Side-chain swaps in a minibinder designed against the toxin RelE

The binder covers a surface of the addiction module toxin RelE, from an Anaerolineae bacterium, made up of an N-terminal strand and the helices that follow it. Lysines crowd one part of this surface, and valines, a leucine and an isoleucine offer nonpolar ground elsewhere. The 93-residue binder meets it with four strands and their loops.

Target sequence: MSYKVVLASSFKKCVKRLKKRYPRVNKDVTEVVHELVIDPTIGAVIPGGEGTRKIRVRNSDAGKGKRGGYRLIYFVSEGREPLIYLLLLYSKADQSDVTQQELSALLAEISGDLEA

Starting binder: MTELEKLQKKIAKVVKDDPDLDEIIVLFIRKKKDPNMFMVIAFLFFDTDGDDNFKPFNAELTEKEAKELIKFLKKLKKERGFKLDLKEYDEDQ

A model of the two together, with the target as the first chain:
Amino acid sequence: MSYKVVLASSFKKCVKRLKKRYPRVNKDVTEVVHELVIDPTIGAVIPGGEGTRKIRVRNSDAGKGKRGGYRLIYFVSEGREPLIYLLLLYSKADQSDVTQQELSALLAEISGDLEA
Amino acid sequence: MTELEKLQKKIAKVVKDDPDLDEIIVLFIRKKKDPNMFMVIAFLFFDTDGDDNFKPFNAELTEKEAKELIKFLKKLKKERGFKLDLKEYDEDQ
């Protein structure tokens, strides 16, 4: 089934902030989106994350071989319409990990759409 | 109205009405079960301080319709001057 991509407000804010330092973030995001639309299960399930997943995203502006890069937090809804929600994007250089409280807040933001 | 016509109208409205439009990136993902069909995602990116810094539009288009969309987008780029990036993928990659 074809998945549709939906952007959470928090994700849009992240990309705007990152673009100020990393001008190619838009292209980097579109690269991972195509991979997710083909197979949304490639990201690791976040323990205690209520079904949220995490995947590494190349940071074209940070150079190859660095531990940096971005982390993308997303959620796959299999309800009546297959959806991929993009929830959060951050540079590993700026943030180490995401708390369960942050994940719950992100899911609450889209809670109306998550009830299948 | 066809999915192509709906997508063209949405994009044309943004191009006409929004001076902050900076870049359009369109992904064409060829479907495995029907190679004549594409999953299409158009990302419209804006140079603004607001939360509406980009929008995705989703569609399913035939190969003929995808070619029509590309011609349409190139014409709009010529009139307005936003950056345009067109990317094609196969679902079974």

Nothing here is measured in a laboratory: all structures and outcomes are computed predictions. Each candidate is built on the running best, initially the starting binder, and compared with it. Swaps are always in the binder.

The first candidate combines D22Y, in strand 1, with D51E, in a loop. D22 forms a salt bridge with target K19, while D51 forms one with target K16 and rests against K13. By the model's reckoning, the variant is about as good a binder as the running best, and neither swap is kept. Y22 lies against K19 and hydrogen-bonds to target N26, and E51 moves its salt bridge to K13. The new contacts may simply offset the old ones.

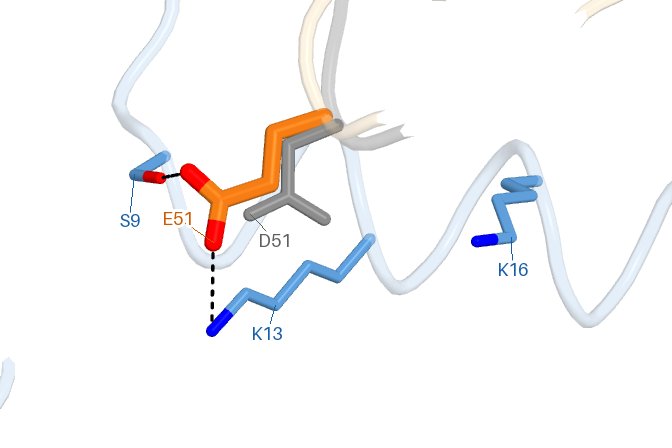
D51E is shown with target S9, K13 and K16, with the old side chain in gray, the new one in orange and target residues in blue. Throughout, dashed lines are the polar contacts of just the one model drawn; some don't hold up in repeat predictions, and the text doesn't count them.

The next swap, F54E, replaces a loop phenylalanine that sits against target L7, F11 and V15. When it is introduced, predicted binding improves, and the variant becomes the running best. E54 only grazes target K12, but contacts shift around it. Binder E23 gains a hydrogen bond to target N26, binder F43 reaches target V5, and the backbone bond to target K16 passes from D49 to T48, while binder K87 loses its salt bridge with target E31. An acid near so many lysines, or a resettling of the binder, may outweigh the lost hydrophobic contact.

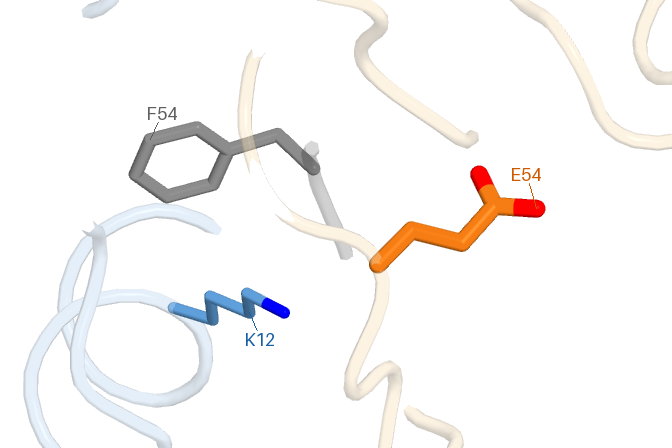
F54E is shown with target K12, the old binder overlaid on the new pose.

E23Y alters the strand 1 glutamate that now hydrogen-bonds to target N26. On this prediction, it would make binding much weaker, and it is discarded. The variant has no reliable placement on the target, so no new contacts can be read. A bulky, uncharged ring probably suits this lysine-flanked spot less well than an acid.

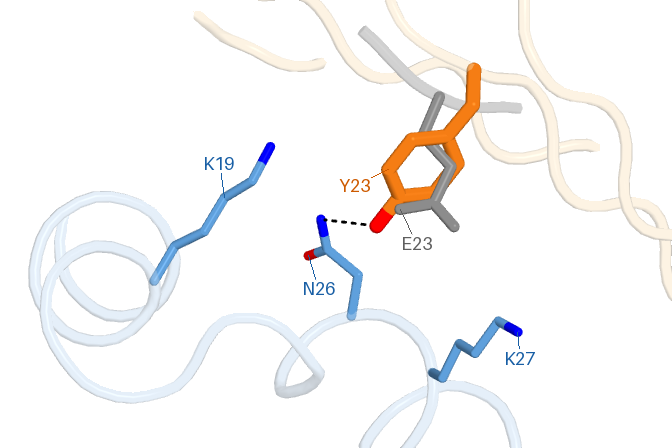
E23Y is shown with target K19, N26 and K27.

Another candidate pairs E23Y with Y89F in strand 4, where Y89 hydrogen-bonds to target E31 and leans on E31 and H34. With both in place, the modelled target is engaged far worse than by the running best. Again the position of the binder is uncertain. Phenylalanine lacks the hydroxyl for that hydrogen bond, but E23Y alone causes a large decline, so the effect of Y89F is unknown.

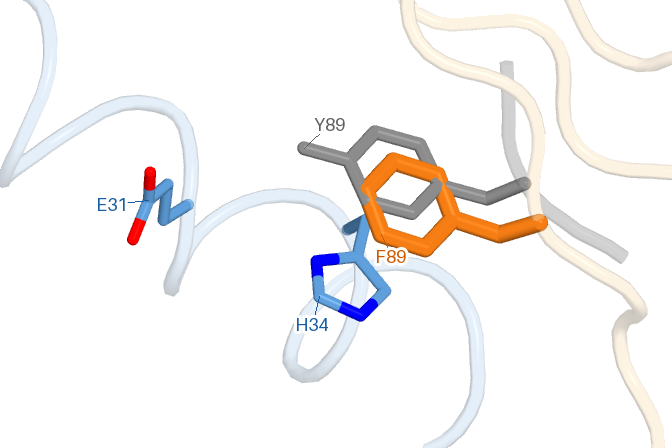
Y89F is shown with target E31 and H34.

D52Y changes a loop aspartate that makes a backbone hydrogen bond to target K12. Versus the running best, it is predicted to bind much worse. Y52 makes no lasting contact with the target, and the E23, F43 and T48 contacts that arrived with F54E disappear. The small, acidic side chain may help hold the loop in a shape on which the wider fit depends.

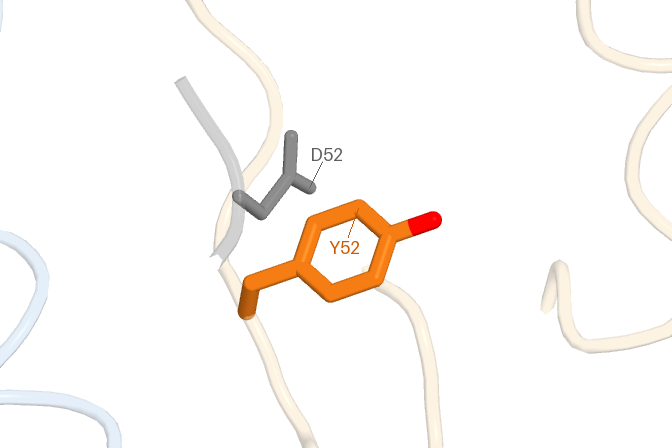
D52Y is shown with the old binder overlaid on the new pose and no target residue near enough to draw.

E23K reverses the charge of the hydrogen-bond partner of target N26. By the model's reckoning, this variant is a far weaker binder than the running best. No dependable complex emerges. Repulsion from target K27 is plausible, but since neutral tyrosine also fares poorly, losing the glutamate may be the common cause.

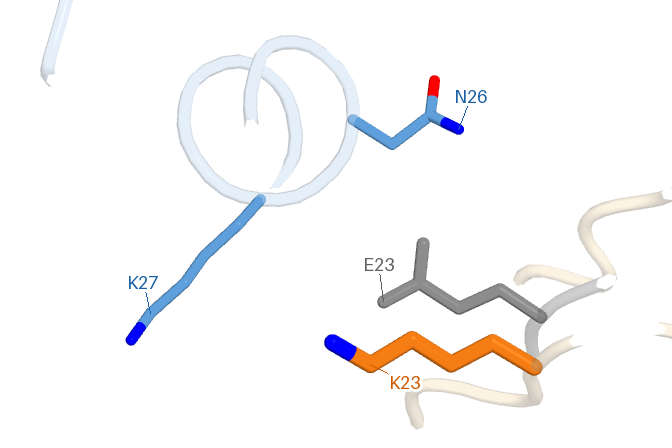
E23K is shown with target N26 and K27.

I25N and T48Y come together. I25, in strand 1, nestles against target N26, K27 and T30, and the loop residue T48 makes a backbone hydrogen bond to target K16. When the pair is introduced, computed binding declines sharply. The binder finds no convincing position. Asparagine gives up nonpolar packing and tyrosine could crowd the loop, but the two effects cannot be separated.

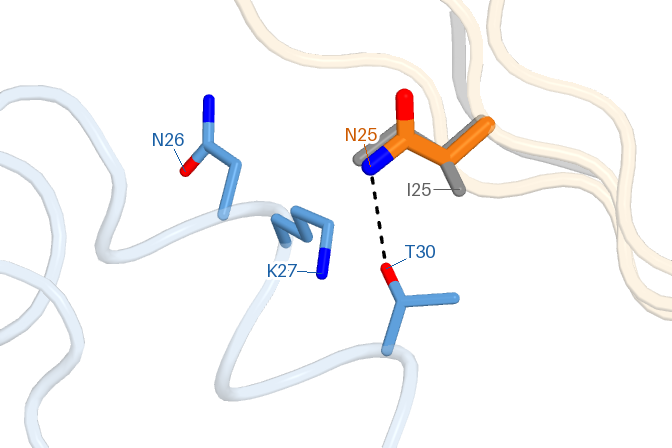
I25N is shown with target N26, K27 and T30.

The next candidate carries E23R and M39H. E23 bonds to target N26, and M39, in strand 2, lies against target S2 and V37. On this prediction, the pair would make binding much weaker. R23 puts a positive charge close to target K27, and H39 keeps S2 but loses V37. Binder L27 also leaves target T30, although the K87 salt bridge returns. The result matches the other replacements of E23, but the more polar histidine may share responsibility.

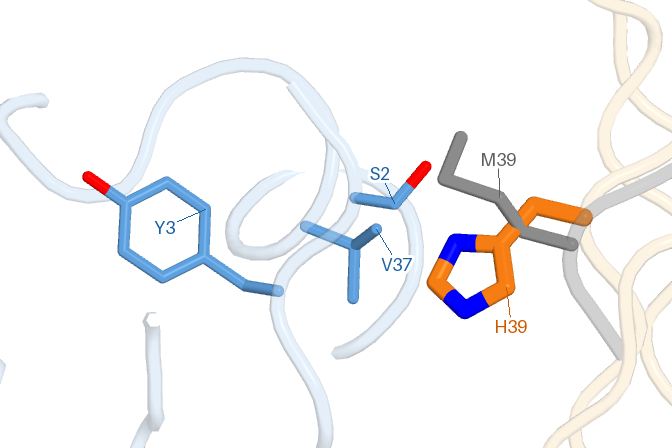
M39H is shown with target S2, Y3 and V37.

F45Y in strand 2 is combined with P56L in strand 3. F45 touches target N26 and T30, and P56 touches target V5 and L7. With these swaps in place, the target is predicted to be engaged about as well as by the running best, which stays unchanged. Y45 retains only N26, while L56 keeps both of proline's partners. The loop gains contacts with target K12 and K16, but several others go, including the bond from E23 to N26. That bond alone is therefore unlikely to explain the sensitivity of position 23.

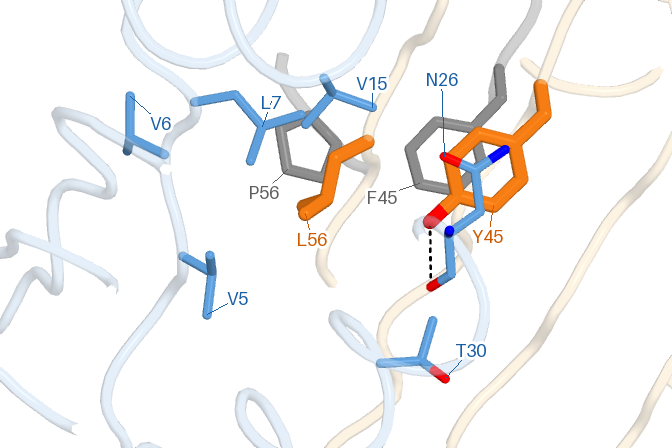
P56L and F45Y are shown with target V5, V6, L7, V15, N26 and T30.

D52L puts a leucine in place of the aspartate with the backbone bond to target K12. Versus the running best, it is expected to bind far worse. Its placement is too uncertain to yield contacts. Leucine could in principle make the same backbone bond, so this result and D52Y suggest that the aspartate side chain matters, through its charge or its influence on loop shape.

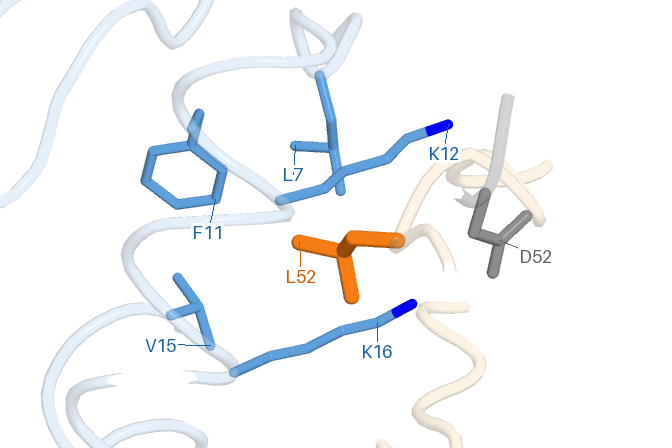
D52L is shown with target L7, F11, K12, V15 and K16, the variant overlaid on the earlier design's pose.

I25M exchanges one nonpolar side chain for another against target N26, K27 and T30. By the model's reckoning, the variant is a much weaker binder than the running best. It settles into no trustworthy pose. Hydrophobicity alone seems insufficient here. Isoleucine is branched at its beta carbon, which favors a strand and gives a compact shape that both methionine and asparagine lack.

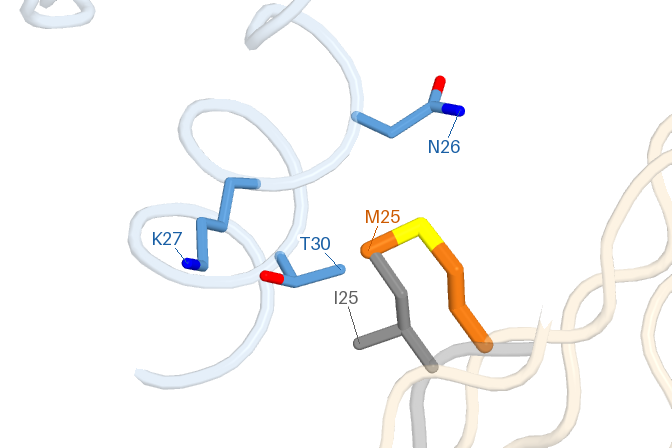
I25M is shown with target N26, K27 and T30.

M39L is tried with N53P. M39 rests on target S2 and V37, while N53, in the loop, just brushes target K12. When the two are introduced, predicted binding improves, and both are carried forward. L39 touches S2 and V37 only lightly, and P53 has no persistent target contact, so the contacts do not explain the gain. Proline may stiffen the loop in a useful shape, but neither swap can be credited individually.

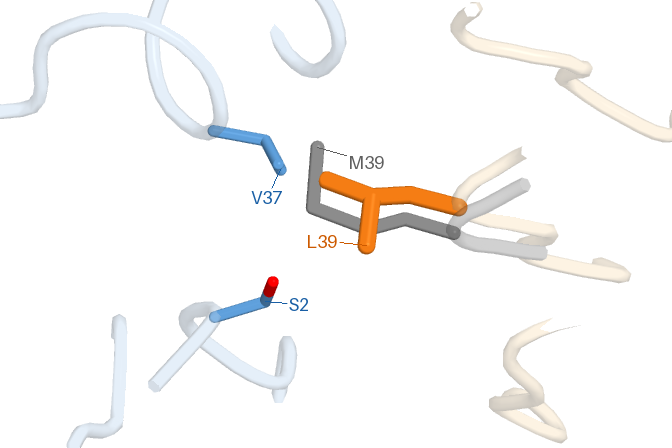
M39L is shown with target S2 and V37.

P56V replaces the strand 3 proline, which at this stage touches only target L7. On this prediction, it would make binding stronger, and it joins the running best. V56 reaches both V5 and L7. Binder I41 also gains target V5, F45 gains target V15, and D47 makes a backbone bond to target K16, although D52 gives up a salt bridge with K16. Valine probably suits the strand and this nonpolar patch better than proline. Leucine gave no clear gain here, but it was tested alongside F45Y on an earlier design.

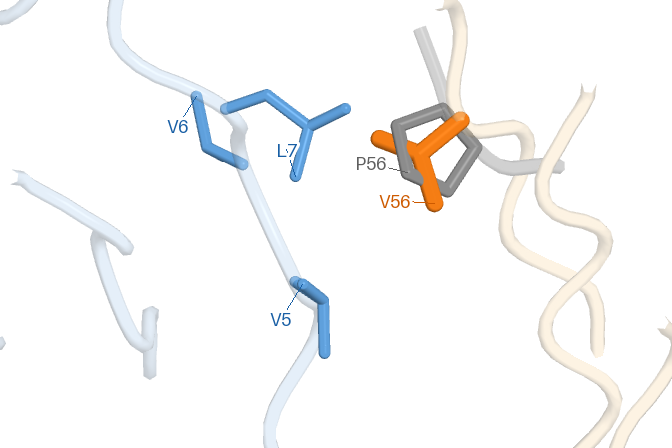
P56V is shown with target V5, V6 and L7.

T48G removes a loop side chain that now lies against target K16, K19 and K20. With it in place, the modelled target is engaged worse than by the running best. G48 has only faint contact with K16 and K20. Threonine likely supplies packing against the carbon chains of these lysines, and glycine may also loosen the loop.

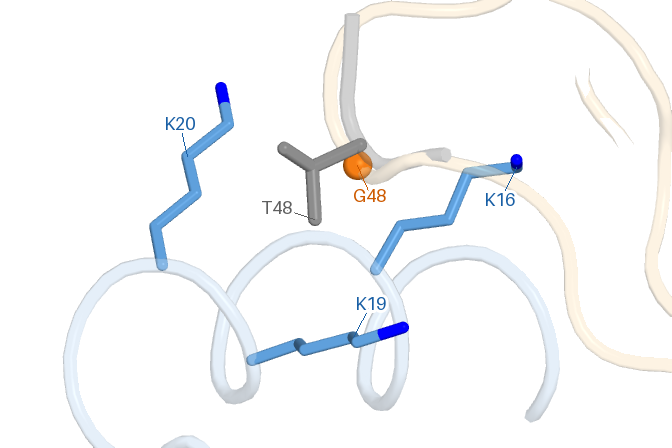
T48G is shown with target K16, K19 and K20.

T48D places an acid at the same position, where threonine touches all three lysines. Versus the running best, it is predicted to bind worse. D48 contacts only K20 and forms no salt bridge. As with glycine, lost packing is the likely cost, and an opposite charge does not appear to make up for it.

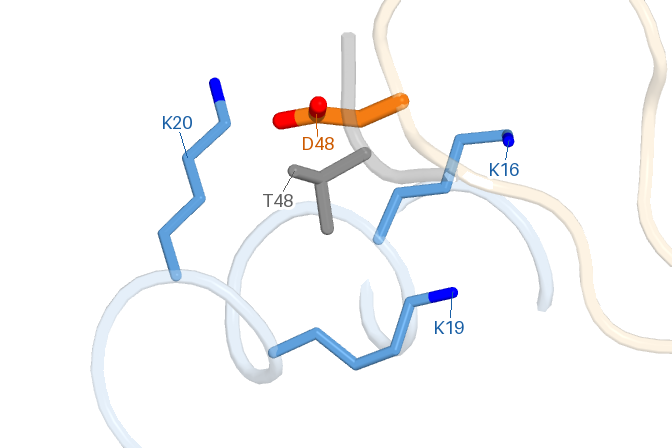
T48D is shown with target K16, K19 and K20.

D85E lengthens the strand 4 acid that forms a salt bridge with target K27. By the model's reckoning, the variant is a weaker binder than the running best. E85 keeps the bridge, binder L27 gains target T30 and Y89 gains packing on target E31, but T48 loses K16. These mixed changes offer no clear explanation, though the longer side chain may shift the binder slightly.

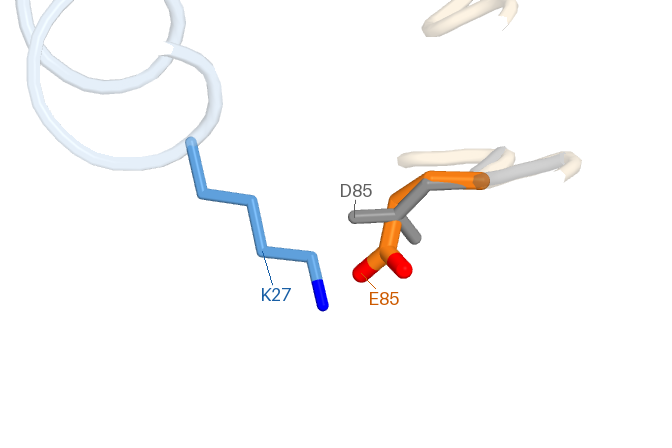
D85E is shown with target K27.

E91I changes a loop glutamate near the binder's C-terminus that rests against target I38. When it is introduced, computed binding declines. I91 still touches I38, but binder I29 no longer does. The new isoleucine may displace an existing hydrophobic contact instead of adding one.

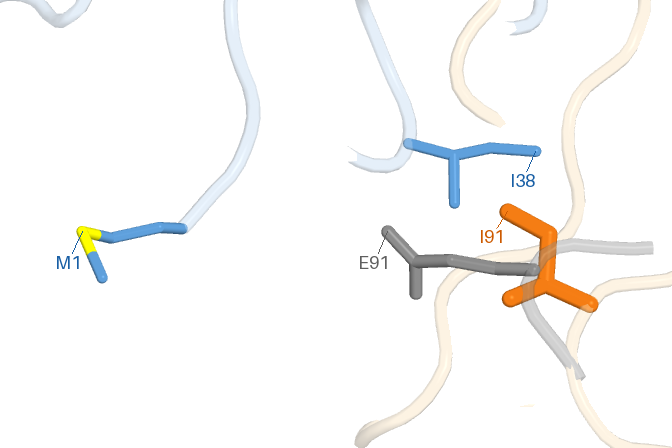
E91I is shown with target M1 and I38.

The best design overall carries F54E, M39L, N53P and P56V. It is predicted to bind far better than the starting binder, and its interface is modelled with confidence.

Final binder: MTELEKLQKKIAKVVKDDPDLDEIIVLFIRKKKDPNMFLVIAFLFFDTDGDDPEKVFNAELTEKEAKELIKFLKKLKKERGFKLDLKEYDEDQ

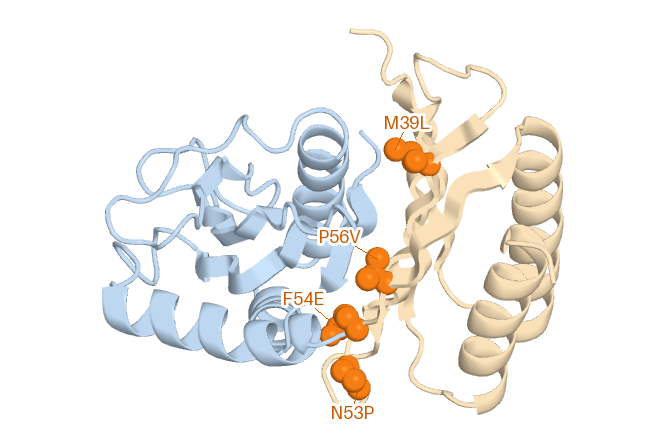
The whole final complex is shown with the target in pale blue, the binder in pale orange and the side chains that differ from the start as orange spheres.

Against this target, the predictions favor a nonpolar strand face bordered by acids. Binder I25, L27, I29, I41, F43 and F45 cover target V5, V15, T30, V33, H34, V37 and I38, and V56 sits on V5 and L7. Compact, beta-branched side chains are preferred at 25 and 56. Binder K31 and E60 hydrogen-bond to target S2, N58 to the backbone of V5, and Y89 to E31, though none of these is tested on its own.

Along the target's lysines, the favored arrangement has D22 paired with K19, E54 with K16 and D85 with K27, and it keeps glutamate at 23 and aspartate at 52. The loop also binds K12 and K16 through backbone hydrogen bonds and does best with threonine at 48 for packing, while P53 and L39 are supported only as a pair. The predictions weigh most heavily against aromatic or basic residues at 23, large nonpolar ones at 52 and methionine at 25. They also disfavor glycine or aspartate at 48, the longer acid at 85 and isoleucine at 91.